User: A tryptophan near the target's C-terminus lies against the binder's strands and opening loop. What else makes up the site on this tautomerase family protein from an Actinomycetes bacterium?

The target sequence is MPYTKVYATAGRTPEQKQALMAAVHRGLVDGAGIPDWDKQIRLFEFGPDDMLLPDTDDYASYLLIEVTGYPRSLEVKRDLYASLVTQLETVGVDRKDTKIIYFDIQPDSWGVQGGRAGSDVAAEAAAGADTGWSAKY

The starting 74-residue minibinder is PILRKIKPEKEILNLAEYFGAKVYQFKDEDGNIRVLIEYKGKEWKFVVPASYSPEDASDTIQLVILLIVKEQNN

Predicted starting complex, target first:
């Protein structure tokens, strides 16, 4: 967690796609404290005939980021949004063209660890508690 | 057991802080992660086996925090 979808204008080279997704990952690491190994980013590209946009938007530079993750404070979300637009500027995306949506996910809303409900994973871990050790260690 | 205190990943600390919980992690000599959660004056202790991937370990800890918060606020 989190899982991130990137909706972008088509036409990037393979190298530019990797750089775009790497910039999004750096924004998650720097802004939300996501571990560097937790890379869950998927790119979806659209031609000009696959988008309907406001007249004030530019298809050539369009970017939407949807982040699905555990609940976070507004303070963390502000840092995430700022870090994402900052990192995307390094790969040529203007901050005015970057839109970000964060979806809070609840444990019941996803299956993990071989198709177990997140709430069941939590309950089983808590029920197996080892209470034979001191907090001061 | 012999325990070494370790720093939780920032994402775990961010979740705990959001709800007003505290999280402490320790590595035991077998490589298991022992987790202490403090919330509303109570404590929970559990173990994440060393066999867990980093992703599964992180998710387990965060899901337990969410469960505790839900149960303590019902």
């Amino acid at each position: 967690m989190p899982y991130t979808k990137v909706y972008a204008t088509a036409g990037r080279t393979p190298e530019q796609k990797q750089a775009l997704m790497a910039a999004v990952h750096r924004g998650l690491v720097d802004g939300a404290g996501i571990p560097d190994w937790d890379k869950q980013i998927r790119l979806f590209e659209f031609g000009p005939d696959d988008m309907l946009l406001p007249d004030t938007d530019d298809y050539a530079s369009y970017l939407l980021i949807e982040v699905t993750g555990y609940p976070r404070s507004l303070e963390v979300k502000r840092d995430l949004y700022a870090s994402l637009v900052t990192q995307l500027e390094t790969v040529g995306v203007d901050r005015k063209d970057t839109k970000i949506i964060y979806f809070d996910i609840q444990p019941d809303s996803w299956g993990v660890q071989g198709g177990r409900a997140g709430s069941d994973v939590a309950a089983e871990a808590a029920a197996g508690a080892d209470t034979g050790w001191s907090a001061k260690y | 057991p012999i325990l070494r205190k370790i720093k939780p990943e920032k994402e775990i600390l961010n979740l705990a802080e959001y709800f007003g919980a505290k999280v402490y992690q320790f590595k035991d000599e077998d490589g298991n992660i022992r987790v202490l959660i403090e919330y509303k004056g109570k404590e929970w202790k559990f173990v994440v086996p060393a066999s867990y991937s980093p992703e599964d370990a992180s998710d387990t800890i965060q899901l337990v925090i969410l469960l505790i918060v839900k149960e303590q606020n019902n």

Model: Beyond that tryptophan, W133, the target offers loops around G33 and Y70 to the binder's first helix. The binder's second helix runs from target W37 past Y70 and P107 to an alanine-rich helix. All structures and outcomes here are model predictions, untested by experiment.

User: Binder R34, on the second strand, rests against target W133. What does the replacement R34F do?

Model: Predicted affinity holds about steady, so the start remains the running best. F34 also meets W133, and binder K5 reaches target Y137. An aromatic partner apparently adds little here.

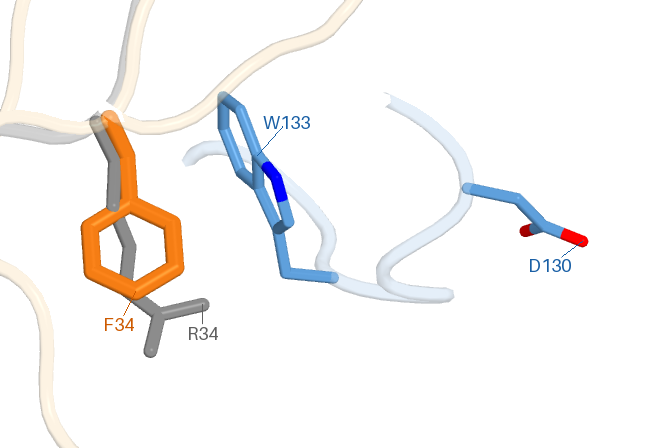
R34F beside target D130 and W133, with the old side chain gray, the new one orange and target residues blue. Here and below, any dashes link polar atoms that lie close in one sampled model; some don't hold up in repeat predictions, and the text doesn't count them.

User: In the second helix, binder P54 touches target W37, and V64 touches target A122. What about P54D with V64Y?

Model: This variant is a poorer predicted binder. D54 keeps W37, but Y64 shifts to target A126, and binder L67 loses target A123. Tyrosine may be too bulky between the helices, though the replacements aren't separated.

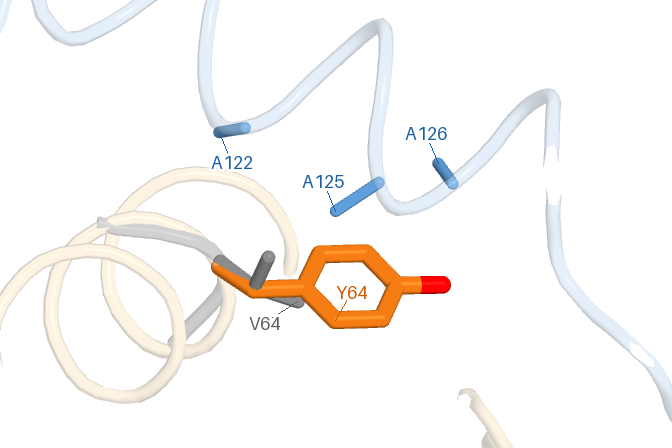
V64Y with target A122, A125 and A126.

User: Binder L63 nestles among target Y70, P107, G118 and V121. How does L63I fare?

Model: Predicted affinity decreases sharply, and the model cannot place the binder reliably. Isoleucine branches next to the backbone, which may suit both the helix and this pocket poorly.

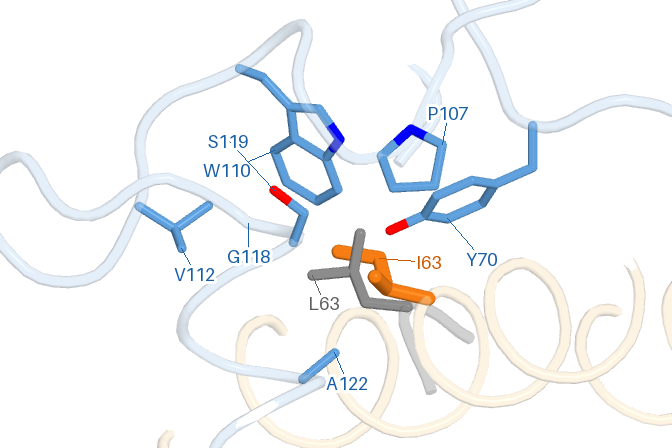
L63I amid target Y70, P107, W110, V112, G118, S119 and A122.

User: Back at binder R34, against target W133, what about R34L?

Model: The modelled interaction is essentially unchanged. L34 keeps W133, and binder V47 picks up target T131. Arginine's hydrocarbon stem, a ring and leucine all seem adequate cover for the tryptophan.

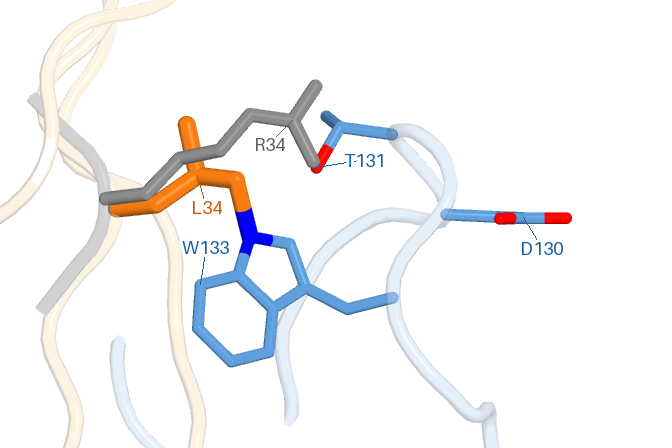
R34L near target D130, T131 and W133.

User: Binder E55 hydrogen-bonds to target Y3 and touches W37, close to the like-charged D38. And with E55Q?

Model: It is predicted to bind about equally well and is not kept. Q55 preserves the Y3 and W37 contacts without the charge, and binder L63 meets target W110. The repulsion probably costs little.

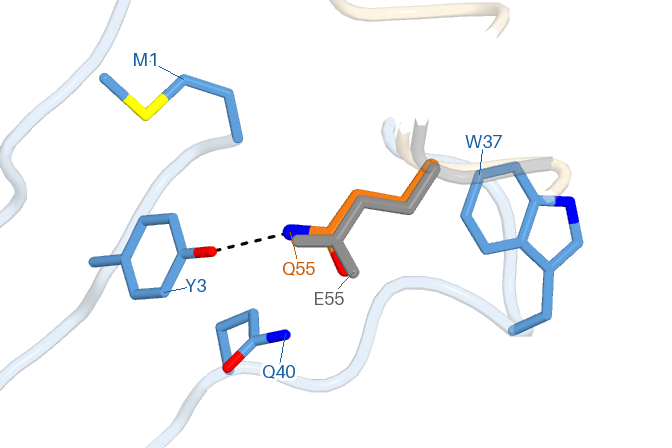
E55Q with target M1, Y3, W37 and Q40.

User: Binder T60 hydrogen-bonds to target Q113 and touches V121, while binder L67 covers target A122 and A123. What follows from T60A plus L67A?

Model: The pair underperforms badly in silico, leaving no dependable binding pose. Alanine offers no side-chain hydrogen bond and little reach, so either loss could be responsible.

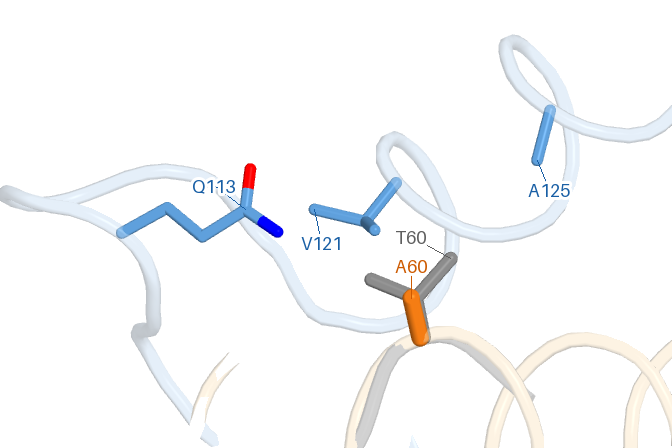
T60A facing target Q113, V121 and A125.

User: Binder E9, in a loop, touches target P35, and binder V47 has no consistent partner. How about E9S and V47K?

Model: Predicted affinity hardly moves, and neither is kept. S9 lets go of P35, K47 only grazes target D130, and binder R34 and K45 also meet D130. These may be peripheral contacts.

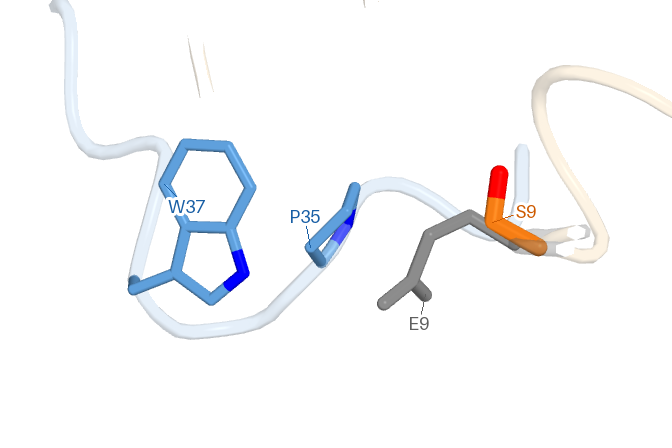
E9S near target P35 and W37.

User: Binder P1 just brushes target W133, and binder L67 lies on target A122 and A123. What do P1M and L67M give?

Model: They give a better predicted binder, which becomes the running best. Binder M1 settles against W133, and M67 retains both alanines. Flexible methionine may mould well to these surfaces, but neither replacement can claim the gain alone. It comes even though binder N14 loses its hydrogen bond to the target A32 backbone, and binder L15 and Y18 leave target P71.

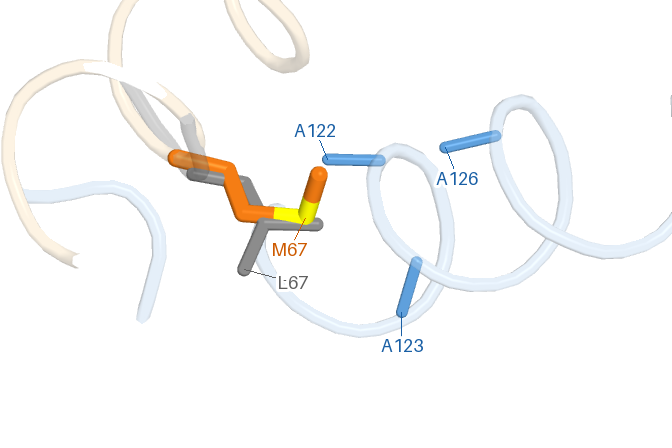
L67M against target A122, A123 and A126.

User: Binder E55 still meets target Y3 and W37, near D38. What does E55Y do?

Model: It performs about the same in silico, so the running best stands. Y55 trades the Y3 hydrogen bond for one to the W37 backbone and touches W37 and D38. Binder N14 and Y18 recover their lost contacts, while binder E11 loses its salt bridge to target R72. The changes may cancel.

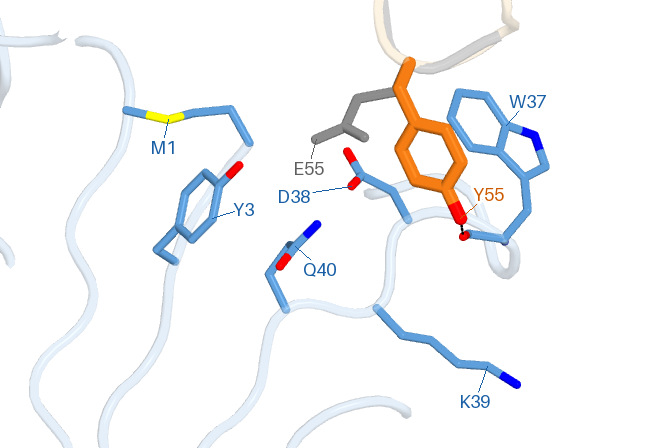
E55Y among target M1, Y3, W37, D38, K39 and Q40.

User: Binder L63 now sits among target Y70, P107, W110, G118 and V121. What about L63F?

Model: Predicted affinity stays level, and leucine is retained. F63 keeps those neighbours and adds target M1, V112 and A122. The pocket seems to accept a phenyl ring without rewarding the extra contact.

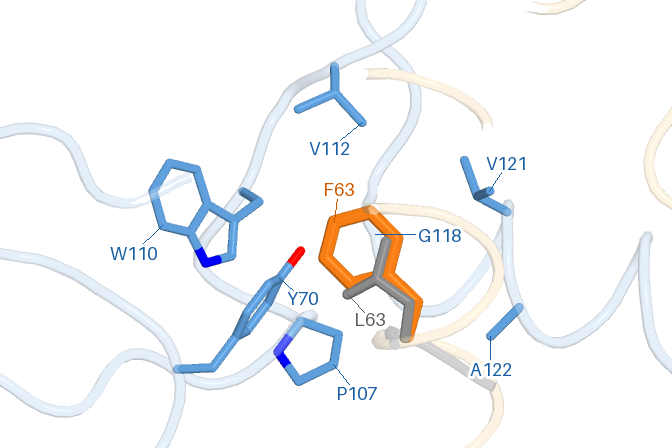
L63F amid target Y70, P107, W110, V112, G118, V121 and A122.

User: Binder K10 touches target G33, and binder D59 hydrogen-bonds to target Y70 and touches W110. How do K10L and D59Y fare?

Model: The modelled interaction gets much weaker. L10 stays on G33, while Y59 abandons Y70 to hydrogen-bond with target D38 and the target M1 backbone. Binder E55 and D56 lose their hydrogen bonds to target Y3 and Q113. The ring may displace the helix, though K10L could contribute.

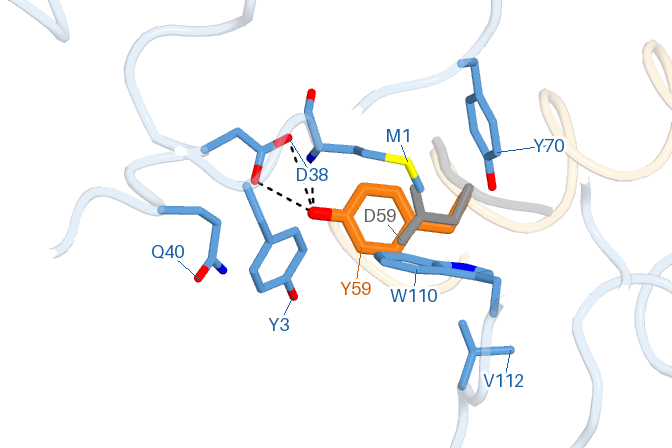
D59Y with target M1, Y3, D38, Q40, Y70, W110 and V112.

User: Binder F46, on the third strand, lies on target A125. What happens with F46Q?

Model: It is predicted to bind far worse. Q46 moves to target A126 and hydrogen-bonds to its backbone. That probably cannot replace nonpolar cover on the alanine-rich helix, and the ring may also support the binder's fold.

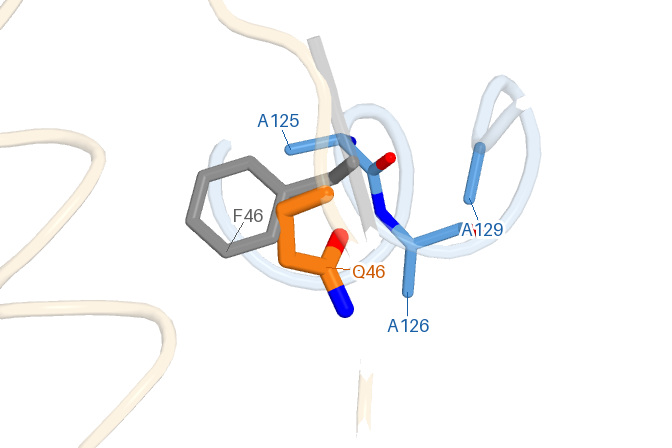
F46Q beside target A125, A126 and A129.

User: Binder E17 has no lasting target contact, and binder P54 touches target W37. What about E17K with P54D?

Model: Predicted affinity increases, making this the running best. K17 remains uninvolved and D54 stays on W37, while binder S58 joins it there and binder E55 hydrogen-bonds to target Q40. Aspartate often suits the start of a helix, and lysine may complement the acidic target, but their shares are unknown. The result does make V64Y the likelier cause of the earlier decline.

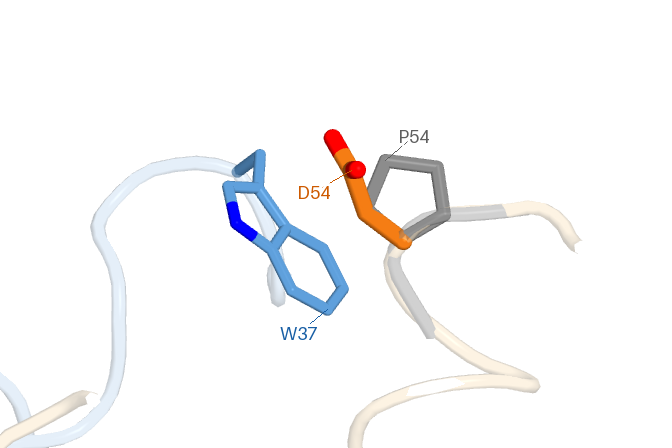
P54D beside target W37.

User: Binder E9 touches target P35. Binder E11 meets target I34 and P35 near D38, makes a backbone hydrogen bond with G33 and forms a salt bridge with R72. What do E9R and E11L do?

Model: Together they underperform in silico. R9 reaches target P35 and W37. L11 touches G33 and P35 and has a backbone hydrogen bond to R72, but the salt bridge and G33 bond are gone. Binder E55 also loses its hydrogen bonds. Removing E11's polar links is a plausible cause, though it isn't isolated.

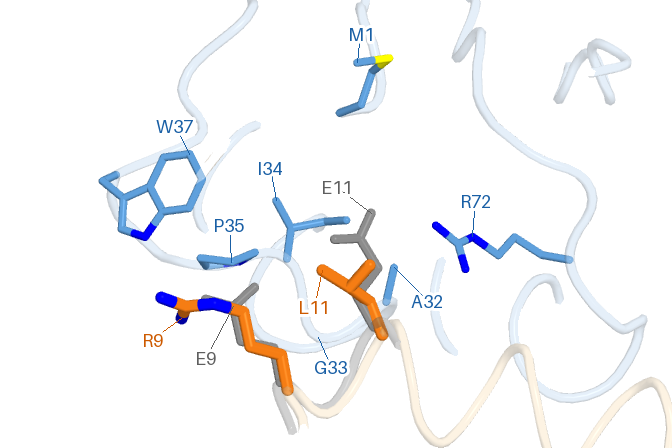
E11L and E9R with target M1, A32, G33, I34, P35, W37 and R72.

User: Binder K45 lies on target W133 and hydrogen-bonds to its backbone, while binder K70 pairs with target D108. What about K45E and K70M?

Model: The modelled interaction gets weaker. E45 stays on W133 and hydrogen-bonds to target G132 and S134 instead. M70 touches target P107, without the salt bridge, and binder F26 loses target A135. Giving up positive charge near target D108 and D130 may outweigh the new bonds.

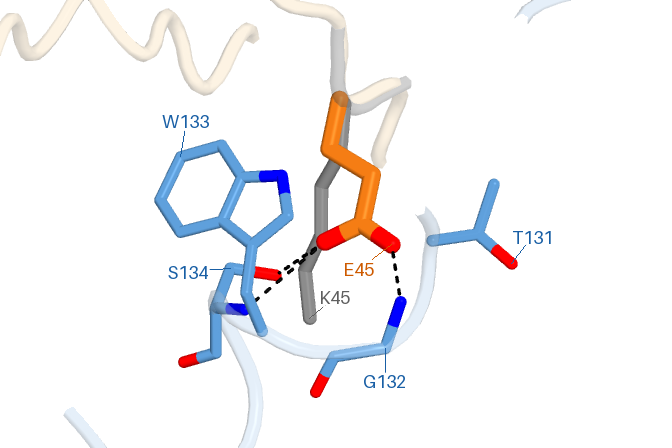
K45E along target T131, G132, W133 and S134.

User: With binder L63 among target Y70, P107, G118 and V121, what does L63W bring?

Model: It makes a much poorer predicted binder. W63 hydrogen-bonds to Y70 and adds target W110 and V112, but binder D56 comes off target Q113 and binder S58 off target W37. The indole probably exceeds the room that accommodates phenylalanine, prying the helix away.

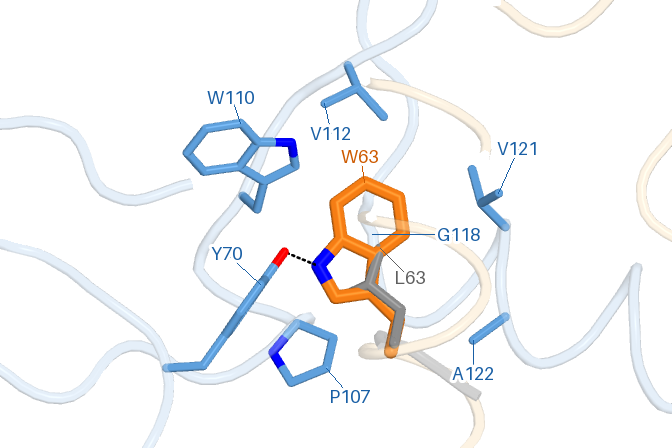
L63W amid target Y70, P107, W110, V112, G118, V121 and A122.

User: Binder K10 touches target G33, and binder D56 touches target Q113 and hydrogen-bonds to it through the backbone. How about K10L and D56P?

Model: Predicted affinity decreases. L10 and P56 keep the same contacts, so these don't explain the drop. Both variants containing K10L decline, but each carries another replacement.

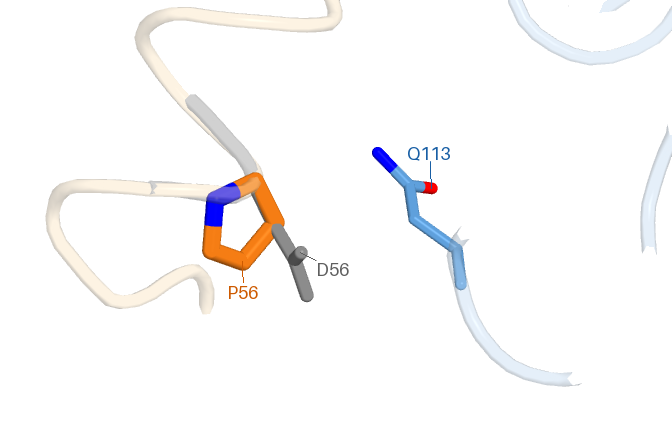
D56P beside target Q113.

User: Binder Y18, in the first helix, rests on target R72 and S73. What does Y18M do?

Model: It outperforms the running best in silico and takes its place. M18 keeps R72 and S73 and also reaches target P71, although the binder's E55 loses target Q40 and its S58 loses target W37. A slender, flexible side chain probably follows this loop better than a rigid ring.

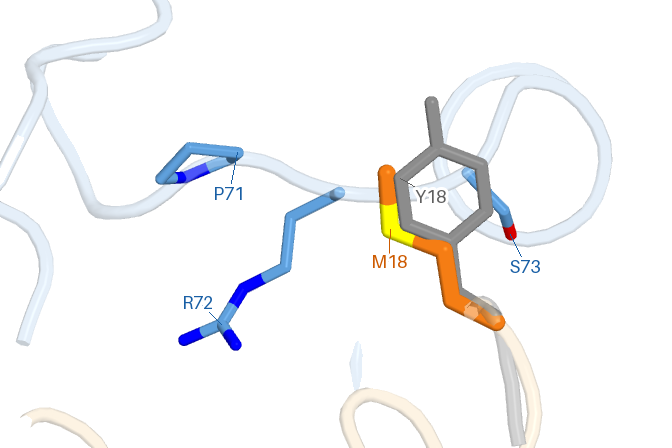
Y18M against target P71, R72 and S73.

User: Binder D59 hydrogen-bonds to target Y70, and binder V64 touches target A122. What about D59M with V64F?

Model: The variant is predicted to bind much worse. M59 leaves Y70 for target M1 and V112, F64 spreads onto target A125, and binder D56 loses its hydrogen bond to target Q113. This echoes the earlier variants that remove D59 or enlarge V64, so both may hurt.

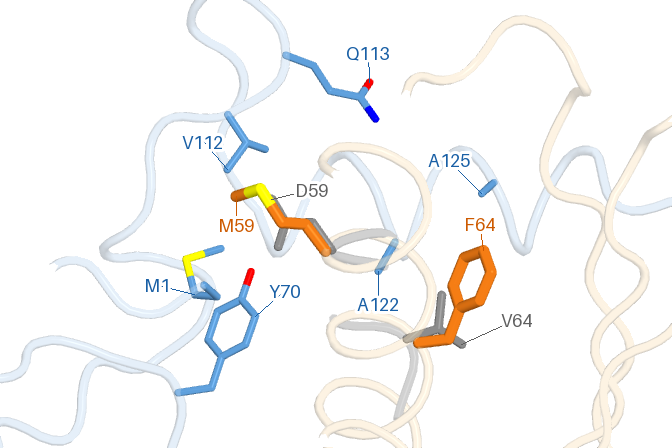
D59M and V64F with target M1, Y70, V112, Q113, A122 and A125.

User: Which design comes out best overall, and what does this target want?

Model: The best carries P1M, E17K, Y18M, P54D and L67M, and is predicted to bind far better than the start.

Its sequence is MILRKIKPEKEILNLAKMFGAKVYQFKDEDGNIRVLIEYKGKEWKFVVPASYSDEDASDTIQLVILMIVKEQNN

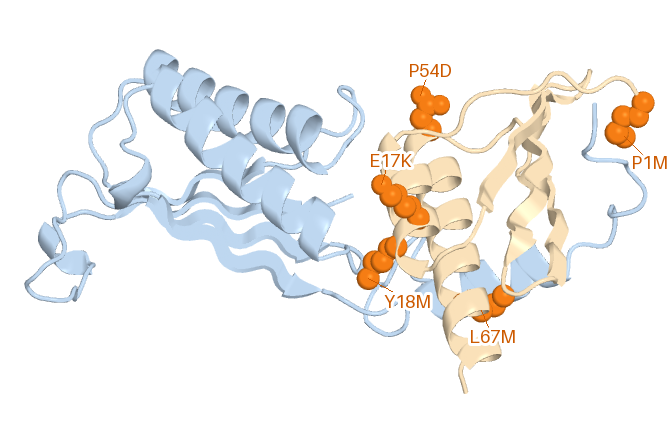
The whole final complex, with the target pale blue, the binder pale orange and side chains that differ from the start as orange spheres.

The predictions favor a closely fitted second helix. Binder position 63 suits leucine, or phenylalanine, in the pocket by target Y70 and P107. Nonpolar side chains belong against the target's alanine-rich helix: phenylalanine at binder 46, a compact valine at 64 and methionine or leucine at 67. At binder 18, methionine is favored along target P71 to S73.

Paired replacements suggest, less firmly, keeping binder D59 on target Y70, binder D56 and T60 on target Q113, binder E11 on target R72 and binder K45 on target W133. Binder M1, K17 and D54 also have support only from pairs, while positions 34 and 55 tolerate varied chemistry.

The predictions argue against isoleucine or tryptophan at binder 63, glutamine at 46 and, tentatively, rings at 64 or bulk at 59. Added contacts tend not to help when the existing hydrogen bonds are lost along the way.